Nanobody design against epoxide hydrolase EphG

The target is the bacterial epoxide hydrolase EphG: MSADTPLAIAQSFLKAMEPLDYDTALKLVAPDCTYINPPPIGAVTGPAGIRAVLEPFFAPTLENEFRILRAAVSGDVVCLERLDRHKLADKWVELPVTGIFEIHDGLITYWRDYFDAATILNQWPRG

The starting nanobody, numbered sequentially rather than by an antibody scheme, is: QVQLVESGGGSVQAGGSLRLSCAASGSGFIIYITGWYRQAPGKQRELVAAISRGGATEYADFVKGRFTISRDNAKNTVYLQMNSLKPEDTAVYYCKAKIGYRGSLPPPEYYWGQGTQVTVSS

However plausible they seem, all structures and binding effects here are computed predictions, not measurements.

The first candidate is I30E/T57S/P107L. In the starting nanobody, I30 in CDR1 rests against target P19 and D21, while T57 in CDR2 grazes target L62 and P107 in CDR3 grazes target K15. The result is a large predicted loss, and no reliable complex emerges. A glutamate beside target D21 could repel it, though the three replacements cannot be separated. The start remains the working design.

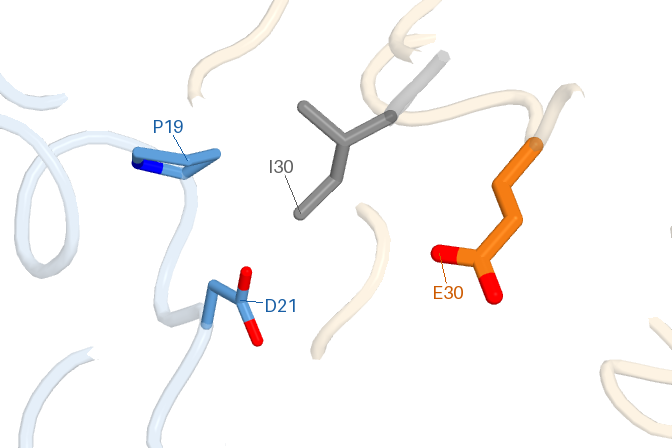
I30E overlaid on the earlier pose near target P19 and D21, with the old side chain gray, the new one orange and target residues blue. In every panel, a dashed line is a polar contact in that particular model; some don't hold up in repeat predictions, and the text doesn't count them.

S52A changes a CDR2 serine that hydrogen bonds to the backbone of target T61 and lies against target L62. Predicted binding is improved, and S52A enters the working design. Alanine gives up the hydrogen bond but keeps the L62 contact, and binder R53 gains a salt bridge to target D21. The smaller side chain may let the loop settle more favorably.

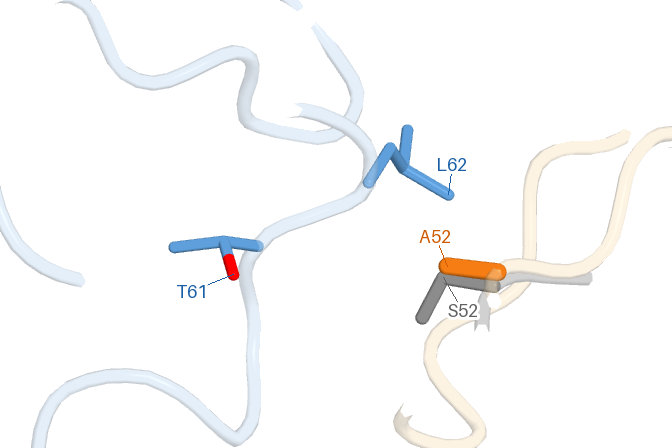
S52A beside target T61 and L62.

I30Q/A56I/R102L reaches into all three loops. Binder I30 contacts target P19 and D21, A56 sits against target P60 and L62, and R102 forms a salt bridge with target D21 and a hydrogen bond with target T24. The candidate is strongly disfavored by the calculation. It cannot be placed with confidence, perhaps because leucine lacks the arginine's polar groups or because isoleucine crowds position 56.

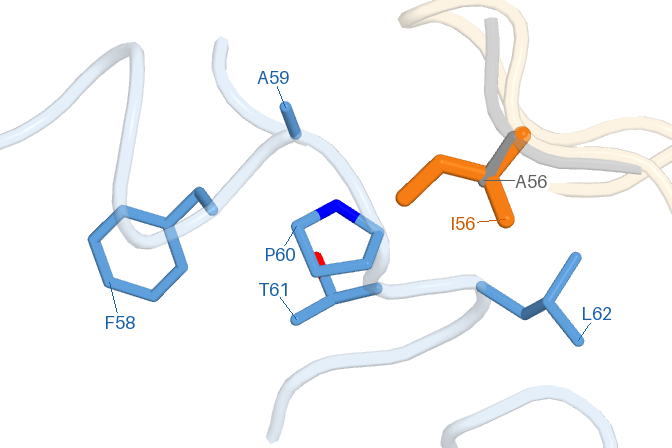
A56I superimposed on the earlier pose, with target F58 through L62.

In G54V/A56R/S104T, the main contact at stake is that of binder A56 with target P60 and L62; G54 only brushes target L20, as S104 does target K15. This is expected to be a much weaker binder, and it has no dependable binding mode. Added bulk at two small CDR2 positions is a possible cause, as is the loss of glycine's backbone freedom.

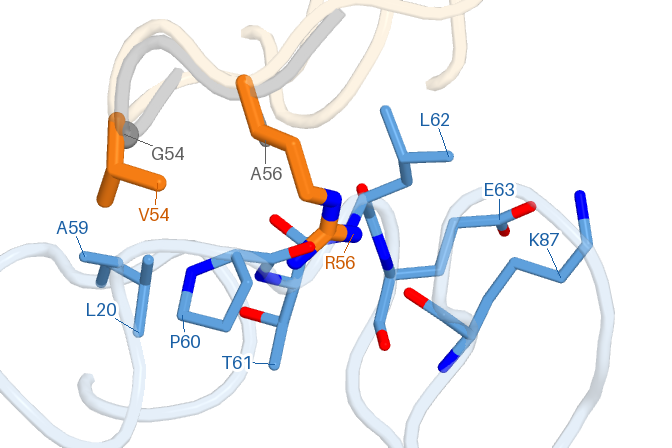
A56R and G54V overlaid on the earlier pose, near target L20, P60 and L62.

A52T revisits the binder alanine lying against target L62. Predicted binding is sharply reduced, with no trustworthy placement on the target, so alanine stays. Threonine brings back a hydroxyl but also branches close to the backbone. With alanine ahead of serine and threonine far behind alanine, the likeliest reading is that this position has very little room.

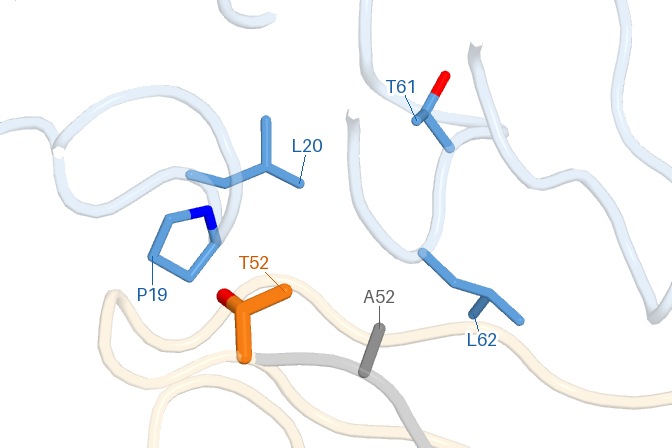
A52T among target P19, L20, T61 and L62.

G28N/I33L alters CDR1, where G28 has no persistent target contact and I33 leans on target L62 and E63. The pair is far inferior by the score. Binder L33 touches the same two residues and N28 still makes no lasting contact, so the contacts do not explain the loss, and neither replacement can be blamed alone.

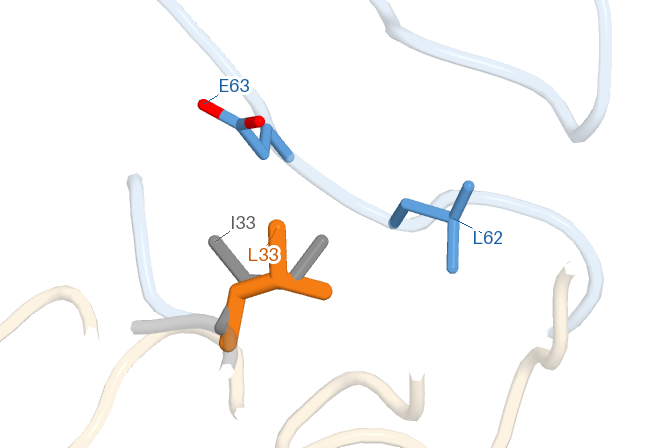
I33L next to target L62 and E63.

Y32A/L105I replaces a CDR1 tyrosine that lies over target E18 and P19, and a CDR3 leucine that just reaches target K15. A large predicted loss follows, and the complex becomes uncertain. Aromatic rings often sit well against proline, so removing this one plausibly uncovers target P19, although L105I may also contribute.

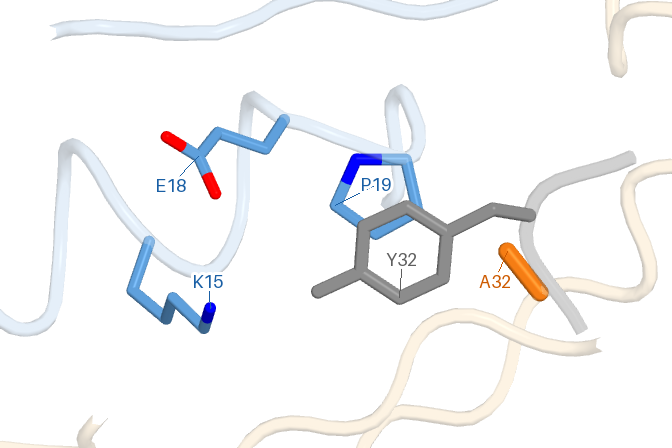
Y32A with target K15, E18 and P19.

Next comes R53N/S104N/Y110P. Binder R53 touches target P19 and pairs with target D21, S104 skims target K15, and Y110 hydrogen bonds to target E63. The calculation heavily disfavors this candidate and finds no convincing arrangement for it. Asparagine cannot reproduce the arginine's reach or charge, and proline may distort the base of CDR3; either could account for the result.

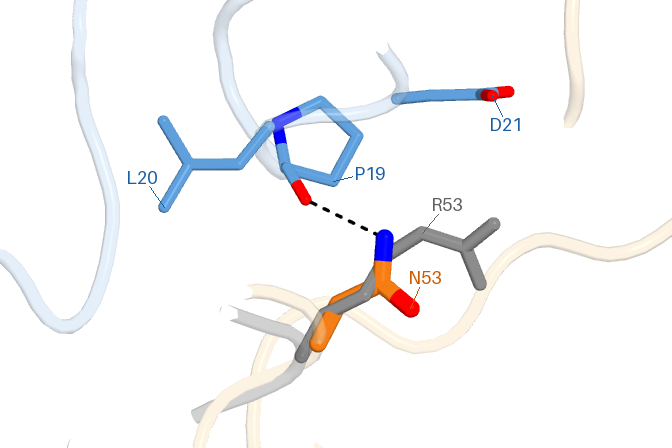
R53N near target P19, L20 and D21.

I30V/I33L/P106Q changes binder I30, against target P19 and D21; I33, against target L62 and E63; and P106, whose backbone hydrogen bonds to target K15. The candidate is expected to be a stronger binder, and all three replacements join S52A in the working design. Binder V30 keeps the P19 contact, L33 keeps both partners, and Q106 keeps the backbone bond. Neighboring binder L105 now settles against target Q11 and K15, which suggests that removing the proline lets CDR3 fit the target helix more closely. No replacement is isolated, however, and I33L has now appeared in both a predicted loss and a predicted gain.

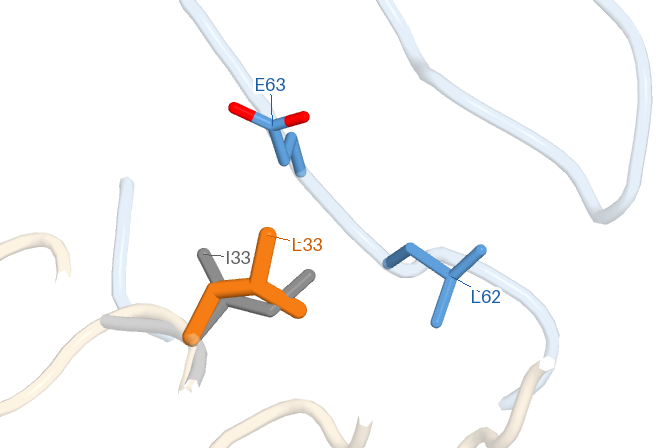
I33L alongside target L62 and E63.

L33T/L105P/P108F affects two binder leucines, L33 on target L62 and E63 and L105 on target Q11 and K15, plus P108, which has only a glancing contact with target K15. Predicted binding is greatly reduced, and the model gives no firm position for the nanobody. Losing the nonpolar surface of both leucines is a likely cost, and relocating a proline may reshape CDR3.

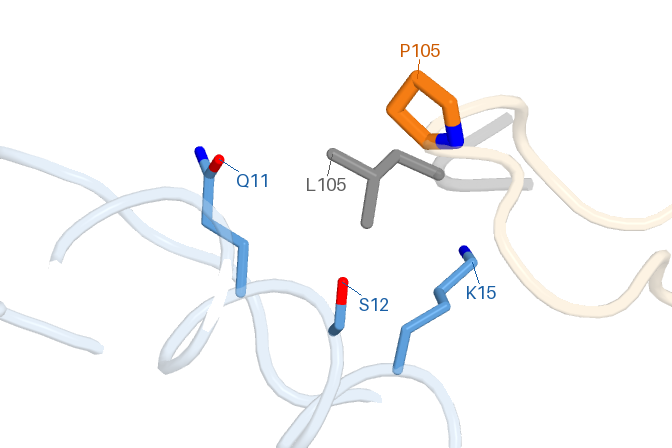
L105P superimposed on the earlier pose, with target Q11, S12 and K15.

T57F/Y110H changes two peripheral binder residues: T57 grazes target L62, and Y110 by now only brushes target E63. The pair is superior by the score and is carried into the working design. Binder F57 remains marginal to target L62 and H110 has no steady partner, but binder A56 adds a contact with target T61. The benefit may be indirect, through the seating of CDR2, and cannot be assigned to either replacement.

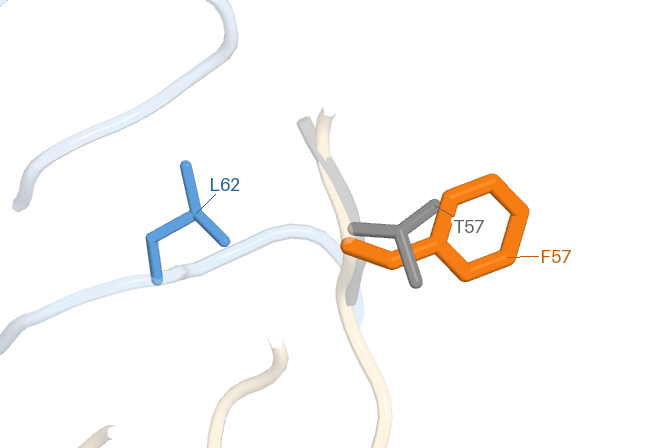
T57F beside target L62.

A56L enlarges the binder alanine nestled against target P60, T61 and L62. This brings a large predicted loss. Leucine touches the same three residues, and binder Y32 gains a hydrogen bond to target E18. However, binder L33 loses target E63, and binder E58 parts from target L62 and from the like-charged target D90. The larger side chain appears to shift the nanobody at the expense of nearby packing.

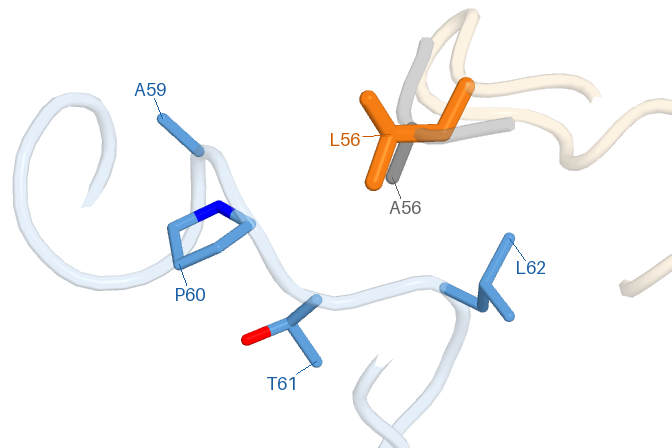
A56L against target A59, P60, T61 and L62.

R102Y exchanges the CDR3 arginine that forms a salt bridge with target D21 and a hydrogen bond with target T24. The candidate is inferior by the score, though not drastically. Tyrosine hydrogen bonds to target D21 and rests on T24, and binder Y32 gains a hydrogen bond to target E18. Meanwhile, binder A56 loses target T61, binder L105 loses target K15, and binder E58 moves away from target D90. A neutral hydrogen bond probably makes up only part of the lost charge pairing.

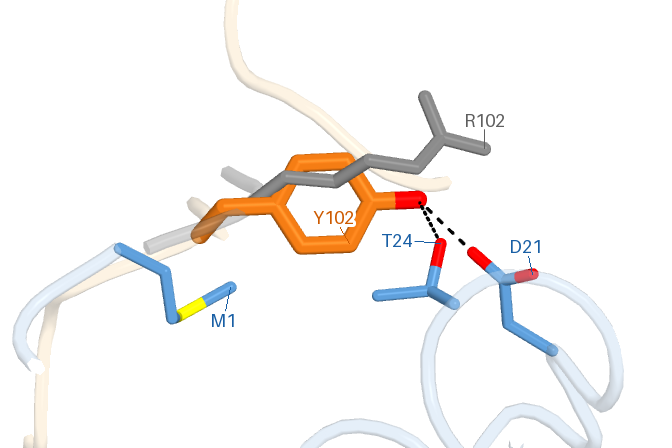
R102Y with target M1, D21 and T24.

Y32G/A52V removes the binder ring covering target E18 and P19 and enlarges the alanine next to target L62. It is expected to be a far weaker binder, and its placement is unresolved. Although the effects are confounded, the result fits the earlier suggestions that position 32 benefits from its ring and position 52 has no space for a branch.

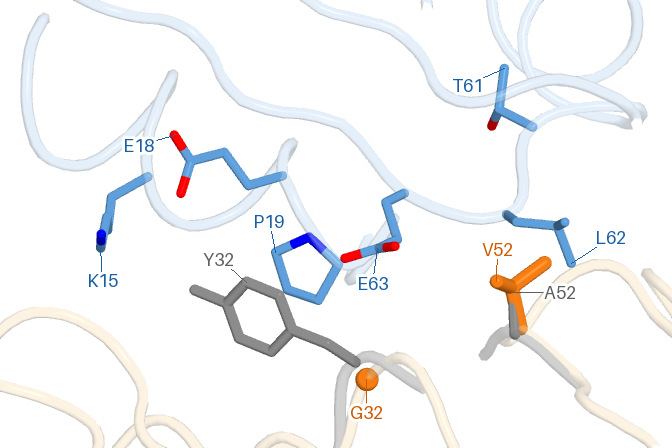
Y32G and A52V overlaid on the earlier pose, near target E18, P19, T61 and L62.

G54F/R102T/Q106L replaces binder G54, which skims target L20; R102, which engages target D21 and T24; and Q106, whose backbone bonds to target K15. It is strongly disfavored by the calculation, which yields no credible complex. Threonine cannot keep the salt bridge, and phenylalanine may strain the CDR2 turn, but their shares are unknown.

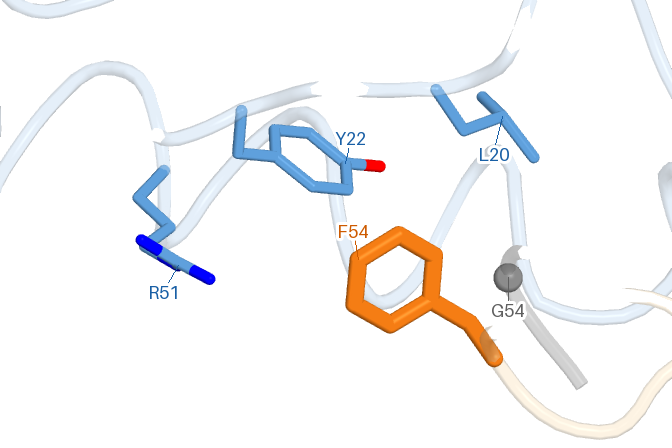
G54F near target L20, Y22 and R51.

L33H/R102D/L105A changes binder L33, now resting on target E63 alone; R102, paired with target D21 and bonded to T24; and L105, against target Q11 and K15. Predicted binding is much reduced, and the working design stands. Binder H33 hydrogen bonds to target E63, which binder Y32 and K98 now also press against. Binder D102 and A105 have no stable contacts, A56 loses target T61 and L62, and E58 loses target L62. Repulsion from target D21 and the shortened side chain at 105 may together tip the nanobody toward target E63.

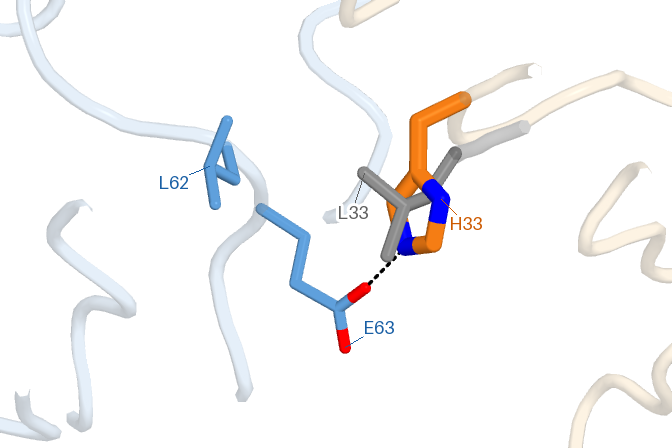
L33H beside target L62 and E63.

The best design overall carries I30V/I33L/S52A/T57F/P106Q/Y110H. It has a confidently modelled interface and is expected to be a much stronger binder than the start.

Its sequence is: QVQLVESGGGSVQAGGSLRLSCAASGSGFVIYLTGWYRQAPGKQRELVAAIARGGAFEYADFVKGRFTISRDNAKNTVYLQMNSLKPEDTAVYYCKAKIGYRGSLQPPEHYWGQGTQVTVSS

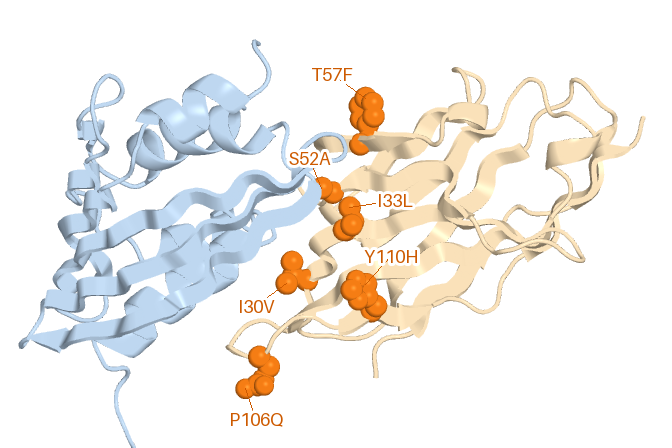
The whole final complex, with the target pale blue, the binder pale orange and side chains that differ from the start shown as orange spheres.

Against EphG, the predictions favor small binder side chains facing target P60 to L62, with alanine the best of those tried at both 52 and 56. They also favor positive charge opposite the target's acids: binder R53 and R102 pair with target D21, and binder K98 with target E63. Single replacements support the choices at 52, 56 and 102, whereas R53 changes only in combination and K98 is untested.

Around these, the favored binder sets V30 and aromatic Y32 against target P19, L33 against target E63, and L105 against target Q11 and K15, with the backbone at 106 bonding to that same lysine. These preferences rest on combined replacements and are less certain. The predictions argue against branching at 52, bulk at 56 and loss of the positive charge at 102, and more tentatively against stripping the ring from 32, enlarging binder G54, or placing an acid near target D21.